Nanobody design against a bacterial ArsR family regulator

A strand methionine is the landmark of this site on a bacterial ArsR family transcriptional regulator, touched by several side chains of the starting nanobody. Around it lie a phenylalanine, an acidic loop and two lysines. All structures and binding outcomes here are predictions from modeled interfaces, not measurements.

Target: MNFEKLMCGIFGKKRYELLKFLCENADENGFIMIKISEIQSALDLSKPTIIATFKFLEEKKLFRRLKNGLYQIYIKEDI

Starting nanobody: EVQLVESGGGLVQPGGSLRLSCTTSTSLSSLIVVGWYRQAPGKQRELVASIHRNGRILYADSMKGRFTISRDNARNTVFLEMNNLTTEDTAVYYCNALEYLPGNRVPDYWGQGTQVTVSS

Co-folded model of the target and the binder:
């Protein structure tokens, strides 16, 4: 079982590619400075798709918008 | 607690240039981002430019090509070079910084602001 294939099966290819992109562009504390238009261009994704994925991550408490163009992907420390 | 002190504002004629400075009380490497915002009378505060601790820069679309953000890590200072100014650039300019603290806390700090007036 290929990990990427499983992740694409779980999230869909577009959502998985965005999740991967966010992780690749995050600093050591999960902060990401980027415009939505830059994500659209890099991944060939629509703005509604990007925003829906952000909302999904926010609902899971894995993501927050701090300011225009500044986001954080984060995971609570286990135990 | 991070203190931000802006300087370099003033009165300038249209087409002129100004350089704003924001000096921080802590190392720039301890701040996630330092940015410049502005607020004209009767308008909402808007982003002008910001610089991430890794050096990545973001400009508001309306500022593209006329303004340049930079930093001097040795002096804990972030600059905004403003060129070809127009009366539409008249505003109070604020420095803003985000700090990253234990417990995933991200307090933000604002300077007092510096007035930029573009007038004939």
């Amino acid at each position: 079982m290929n990990f990427e294939k499983l992740m694409c099966g779980i999230f869909g290819k577009k959502r998985y590619e965005l999740l991967k992109f966010l992780c690749e562009n995050a600093d050591e504390n999960g902060f990401i400075m980027i415009k939505i238009s830059e994500i659209q261009s890099a991944l060939d994704l629509s703005k509604p798709t990007i925003i829906a994925t952000f909302k999904f991550l926010e609902e899971k408490k894995l993501f927050r918008r701090l300011k225009n163009g500044l986001y954080q992907i984060y995971i609570k420390e286990d135990i | 607690e991070v203190q931000l002190v802006e300087s370099g504002g003033g009165l300038v004629q249209p087409g002129g240039s100004l350089r704003l400075s924001c000096t921080t009380s802590t190392s720039l490497s301890s701040l996630i981002v330092v940015g410049w915002y502005r607020q004209a009378p009767g308008k909402q505060r808007e982003l002008v430019a910001s610089i991430h601790r890794n050096g990545r820069i973001l400009y508001a679309d309306s500022m593209k090509g006329r303004f340049t953000i930079s930093r001097d890590n040795a002096r804990n200072t972030v600059f905004l070079e403003m060129n070809n100014l127009t009366t539409e650039d008249t505003a109070v300019y604020y420095c803003n910084a985000l700090e990253y603290l234990p417990g995933n806390r991200v307090p933000d700090y604002w300077g007092q602001g510096t007035q930029v007036t573009v007038s004939s």

Numbering is sequential along each chain, not by an antibody scheme. Every swap is in the binder and is made on the running best.

Mutant 1. p.Asn96Asp is predicted to be neutral. This CDR3 position goes from grazing target Lys67 to forming a salt bridge with it. Binder Asp108 already pairs with that lysine, so a second acid may add little. The starting design stays.

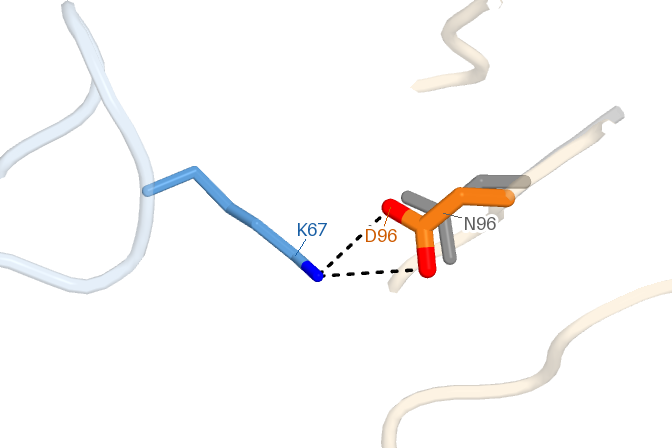
Close-up of p.Asn96Asp beside target Lys67, with the old side chain gray, the new one orange and target residues blue. In every panel, a dashed line is a polar contact in that particular model; the text goes by what most predictions agree on, which may be fewer bonds.

Mutant 2. With p.Arg53Lys, predicted affinity holds steady. In CDR2, arginine forms salt bridges to target Asp27 and Glu28 and a hydrogen bond to Asn29. Lysine keeps only the Glu28 bridge, which suggests the full network is dispensable. The swap is not kept.

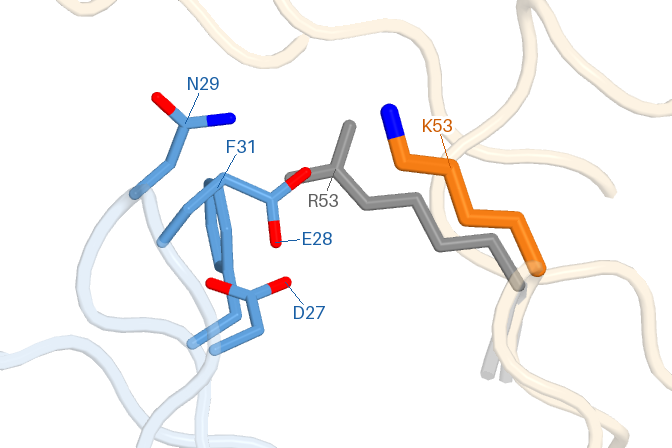
p.Arg53Lys near target Asp27, Glu28 and Asn29.

Mutant 3. p.Leu98Phe + p.Asp108Glu is predicted to be neutral and is set aside. Both sit in CDR3. Phenylalanine keeps leucine's contact with target Lys67 and also reaches Leu70, while glutamate preserves the Lys67 salt bridge. The extra packing brings no evident net gain.

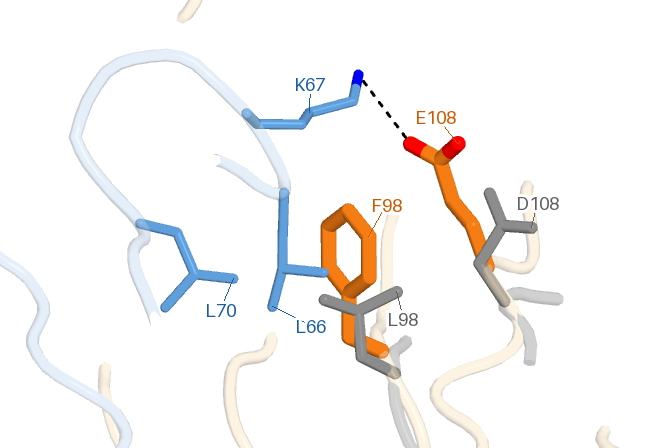
p.Leu98Phe + p.Asp108Glu with target Leu66, Lys67 and Leu70.

Mutant 4. Predicted affinity rises with p.Val33Pro + p.Ser50Trp, which becomes the running best. In CDR1, proline trades valine's contact with target Met33 for one with Leu70. In CDR2, serine scarcely reaches that methionine, whereas tryptophan lies against target Met33, Lys67, Gly69 and Leu70. Covering this largely nonpolar surface plausibly helps, though the pair shares the credit.

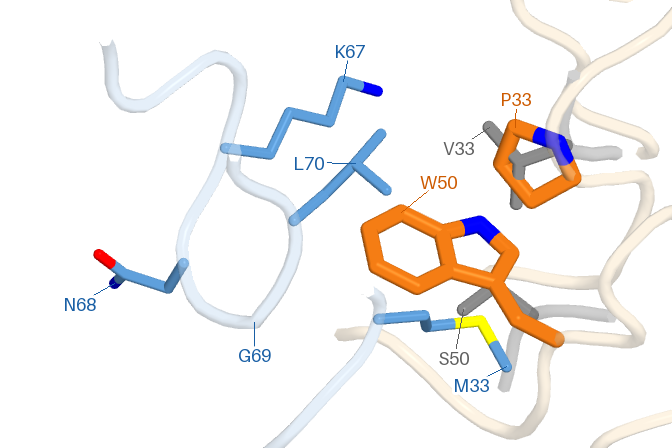
p.Val33Pro + p.Ser50Trp facing target Met33, Lys67, Gly69 and Leu70.

Mutant 5. p.Arg53Phe + p.Leu58Arg is predicted to be strongly deleterious, and no reliable complex emerges. Phenylalanine cannot make arginine's polar links to target Asp27 and Asn29. Also in CDR2, a positive charge replaces the leucine resting on target Met33, Ile34 and Lys35. Either could be responsible.

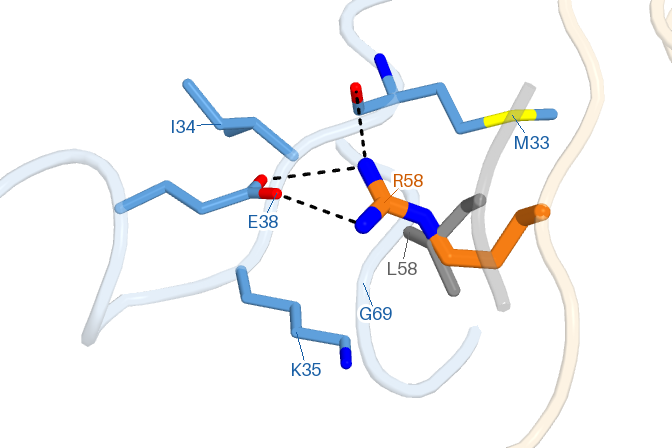
p.Leu58Arg near target Met33, Ile34 and Lys35.

Mutant 6. p.Trp50Ile lowers predicted affinity. Isoleucine still touches target Met33 but gives up Lys67, Gly69 and Leu70, and binder Asp108 loses its salt bridge to Lys67. Hydrophobicity alone seems insufficient without the ring's breadth, so tryptophan stays.

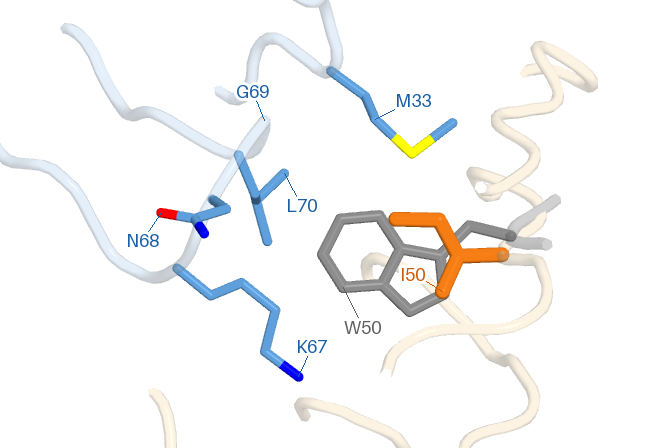
p.Trp50Ile opposite target Met33, Lys67, Gly69 and Leu70.

Mutant 7. For p.Leu58Ala + p.Leu98His, predicted affinity falls steeply and the binder's placement is uncertain. Alanine shortens the side chain covering target Met33, Ile34 and Lys35, while histidine puts a polar ring where leucine met Lys67. Lost nonpolar packing is a likely cause, at either position or both.

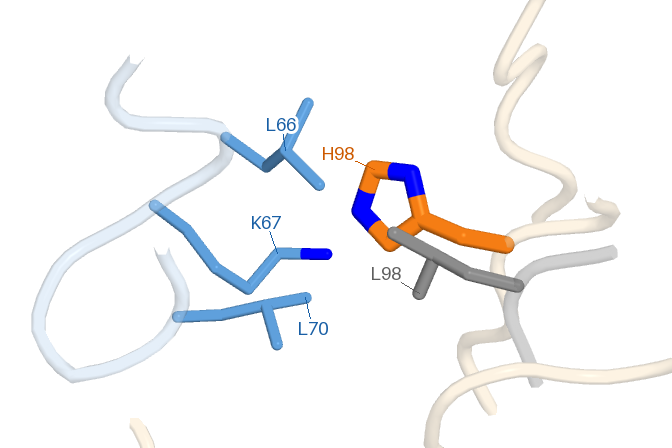
p.Leu98His beside target Leu66, Lys67 and Leu70.

Mutant 8. p.Ile32Ser + p.Asn104Tyr is predicted to be highly deleterious, leaving no trustworthy model. Serine replaces the CDR1 isoleucine that leans on target Phe31. In CDR3, asparagine hydrogen-bonds to target Gln72 and, through its backbone, to Arg64; a bulky tyrosine may disturb that arrangement. Their effects cannot be separated.

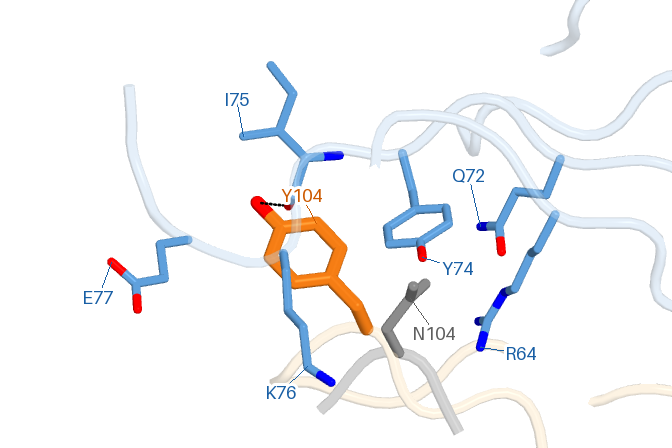
p.Asn104Tyr with target Arg64, Gln72 and Tyr74.

Mutant 9. Predicted affinity drops sharply with p.Pro33Arg + p.Arg56Val. A long, charged side chain replaces the proline against target Leu70. In CDR2, valine replaces an arginine that by now only brushes target Asn25, Met33 and Ile34. Charge on a nonpolar patch could be costly, but the complex is too uncertain to confirm it.

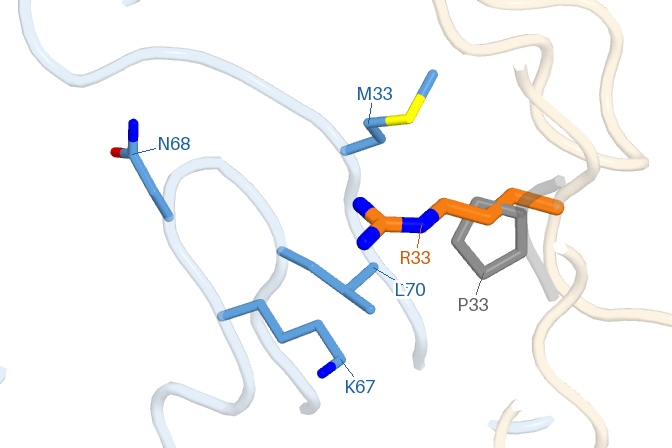
p.Pro33Arg near target Met33, Lys67 and Leu70.

Mutant 10. p.Trp50Ser + p.Tyr100Leu is predicted to be deleterious. Serine again barely reaches target Met33, while leucine in CDR3 retains tyrosine's contacts with target Asn29 and Phe31. Binder Asn96 also loses a hydrogen bond to target Lys67. Losing tryptophan is the likelier cause, given mutant 6.

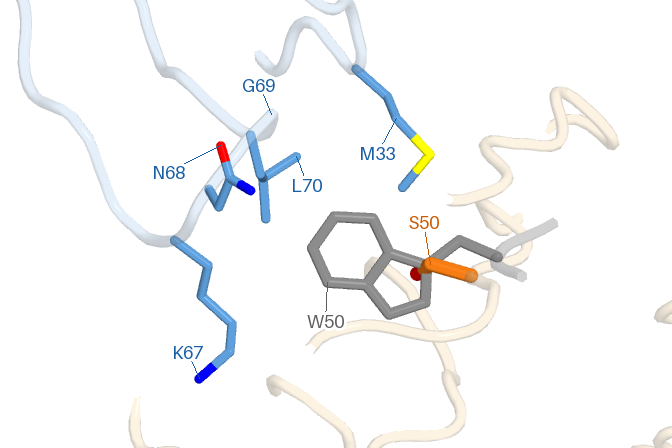
p.Trp50Ser opposite target Met33, Lys67, Gly69 and Leu70.

Mutant 11. p.Pro33Ser + p.Tyr100Leu brings a large fall in predicted affinity, with no dependable binding geometry. Serine replaces the rigid ring on target Leu70, and leucine the aromatic ring on Asn29 and Phe31. Leucine held those contacts in mutant 10, so suspicion leans toward the loss of proline, though neither swap is tested alone.

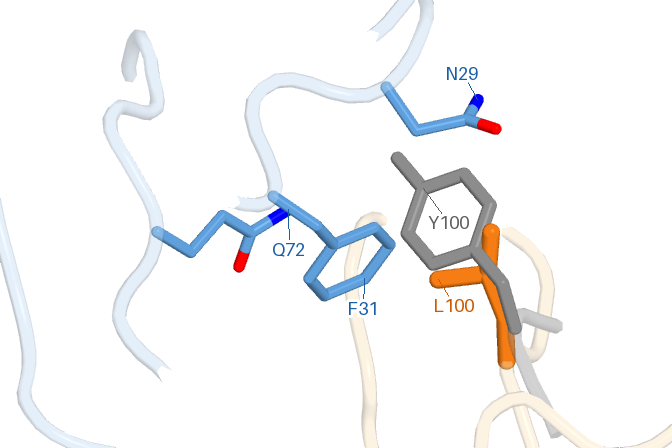
p.Tyr100Leu beside target Asn29, Phe31 and Gln72.

Mutant 12. p.Ile32Ala + p.Leu98Ile is predicted to be severely deleterious. Alanine offers target Phe31 less surface than isoleucine does, and the second swap shifts the branch point of the side chain against target Lys67. Both stay nonpolar, so size and shape may matter, but no convincing complex is available to inspect.

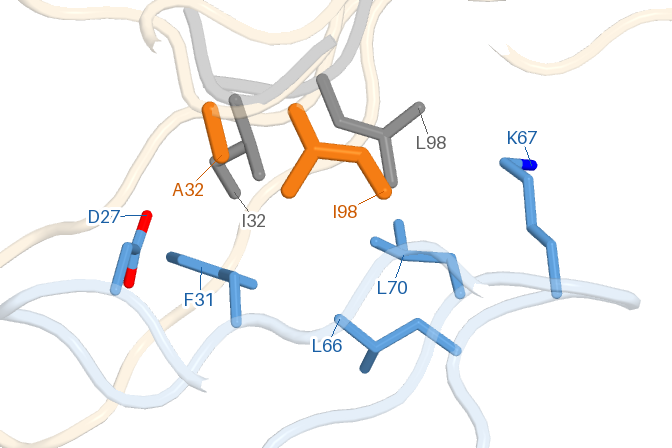
p.Ile32Ala + p.Leu98Ile with target Phe31, Leu66, Lys67 and Leu70.

Mutant 13. p.Arg56Lys + p.Tyr59Leu is predicted to be beneficial and becomes the running best. Where arginine made only glancing contact, lysine lies along target Met33 and hydrogen-bonds to its backbone. Nearby in CDR2, leucine keeps tyrosine's main-chain hydrogen bond to target Lys35. The contacts point toward lysine, without isolating its contribution.

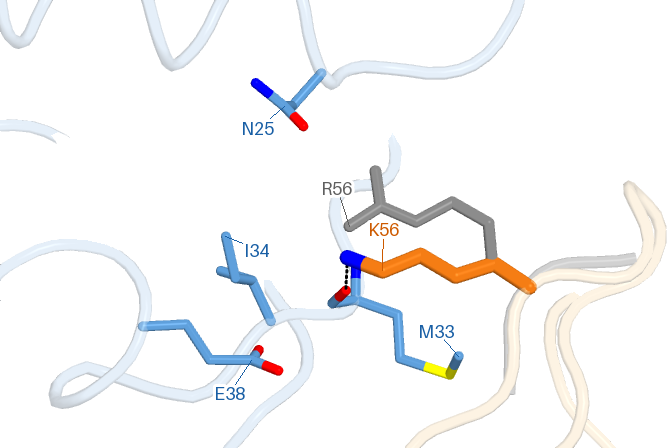
p.Arg56Lys near target Asn25, Met33 and Ile34.

Mutant 14. Predicted affinity falls with p.His52Tyr + p.Leu59Glu. In CDR2, tyrosine keeps histidine's hydrogen bond to target Asp27 and its packing against Asp27 and Met33, adding Phe31. Glutamate retains the backbone bond to target Lys35. Binder Trp50 slips off target Gly69, but the contacts do not clearly explain the decline.

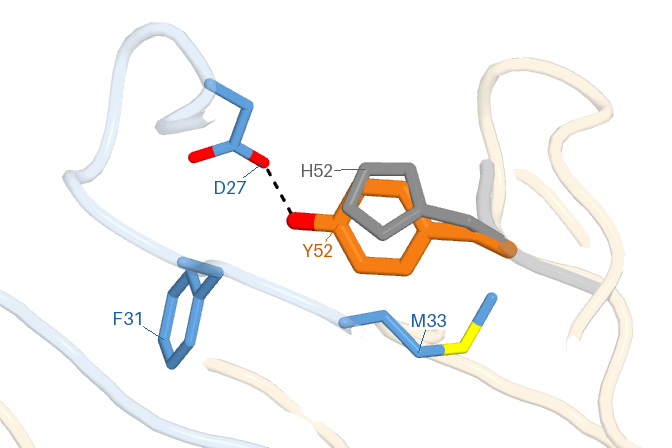
p.His52Tyr among target Asp27, Phe31 and Met33.

Mutant 15. On its own, p.Leu58His is predicted to be strongly deleterious. Histidine still meets target Met33 and Lys35 but loses Ile34. Binder Lys64 comes close to the like-charged target Lys35, and binder Trp50 loses target Gly69. A flat, polar ring apparently fits this strand edge less well than leucine.

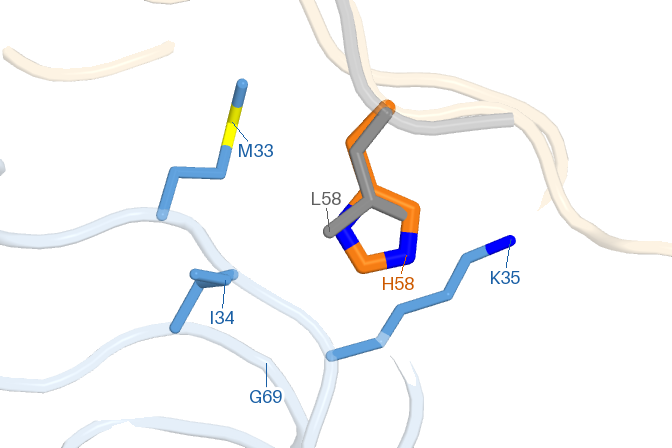
p.Leu58His against target Met33, Ile34 and Lys35.

Mutant 16. With p.Ile32Arg + p.Leu58Ala, predicted affinity plunges and the model cannot place the binder with confidence. Arginine brings charge to the contact with target Phe31, and alanine trims the cover over Met33, Ile34 and Lys35. Two hydrophobic contacts are probably weakened together.

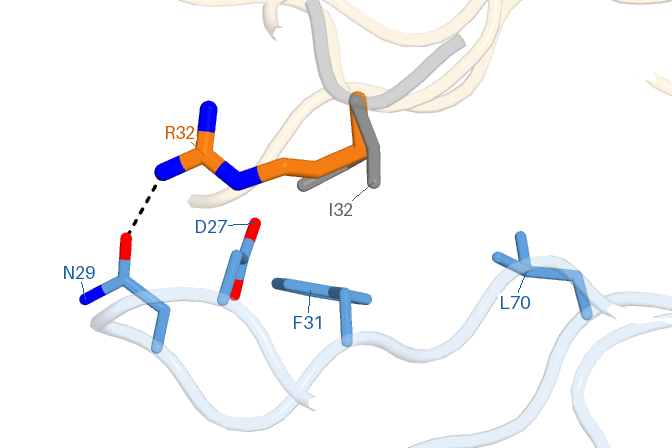
p.Ile32Arg near target Asp27, Asn29 and Phe31.

Mutant 17. p.Ile32Trp causes a steep fall in predicted affinity. Tryptophan keeps target Phe31, adds packing against Asp27 and Asn29, and hydrogen-bonds to Asp27. However, binder Trp50 loses target Gly69 and Leu70, and binder Arg53 loses its salt bridge to Asp27. The large ring appears to gain contacts at its neighbors' expense.

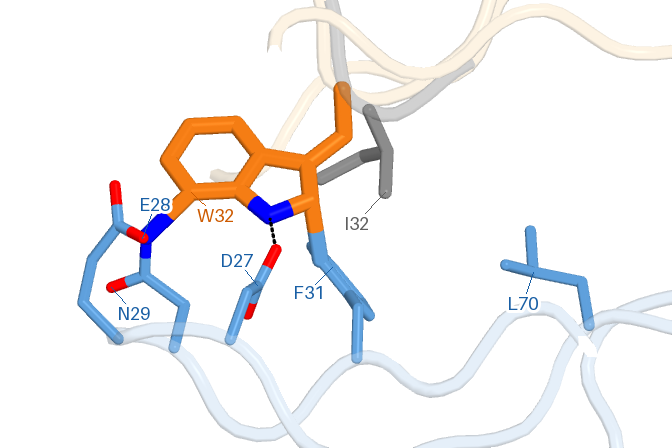
p.Ile32Trp beside target Asp27, Asn29 and Phe31.

Mutant 18. p.Arg53Tyr is predicted to be beneficial and is kept. Tyrosine gives up the salt bridge to target Asp27 but hydrogen-bonds to both Asp27 and Asn29 and packs against Asp27. Binder Ile32 also gains target Leu70. A ring with a hydroxyl seems to suit this loop better than either arginine or lysine.

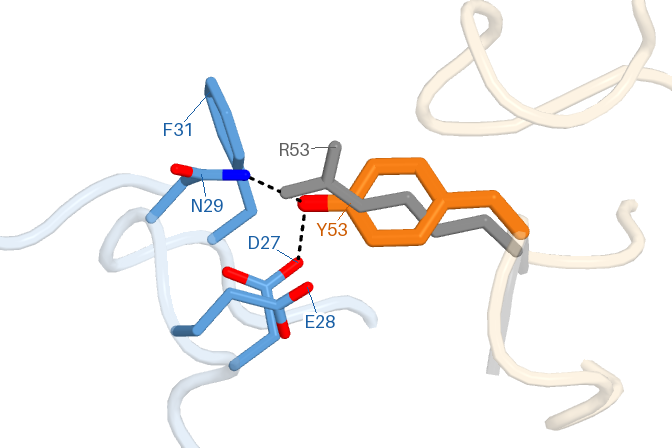
p.Arg53Tyr facing target Asp27, Glu28 and Asn29.

Mutant 18 is the best design overall, carrying p.Val33Pro + p.Ser50Trp + p.Arg53Tyr + p.Arg56Lys + p.Tyr59Leu. Its predicted affinity is far above that of the start, although confidence in the modeled interface is only moderate.

Final nanobody: EVQLVESGGGLVQPGGSLRLSCTTSTSLSSLIPVGWYRQAPGKQRELVAWIHYNGKILLADSMKGRFTISRDNARNTVFLEMNNLTTEDTAVYYCNALEYLPGNRVPDYWGQGTQVTVSS

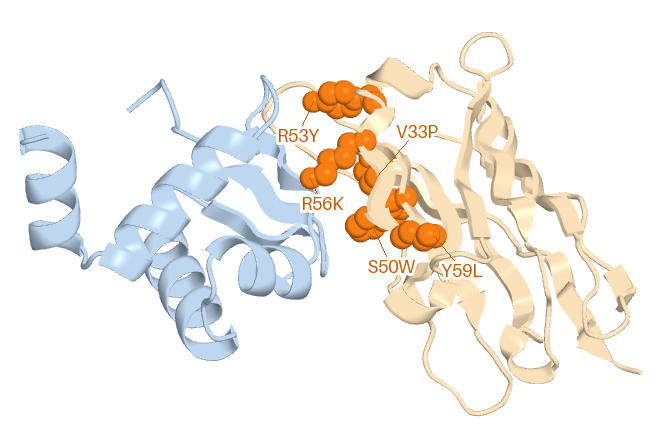
The final complex, with the target pale blue, the binder pale orange and side chains that differ from the start as orange spheres.

The predictions favor closely fitted nonpolar cover of target Phe31, Met33, Ile34 and Leu70. The single swaps support a broad aromatic at binder position 50, leucine at 58 and isoleucine at 32. At binder position 53, they favor a hydrogen-bonding ring toward target Asp27 and Asn29. Binder Pro33 on target Leu70 and binder Lys56 on the backbone of target Met33 are supported only through paired swaps.

The favored design also keeps binder His52 on target Asp27, Tyr100 and Val106 on target Phe31, and Asn104 on target Arg64 and Gln72. Binder Asp61 and Asp108 pair with target Lys35 and Lys67, respectively; a further acid at Lys67 brings no predicted gain. The predictions argue against shrinking binder Trp50, putting histidine at 58 or crowding 32 with tryptophan. Less directly, they discourage small or charged side chains at binder positions 32, 33 and 58.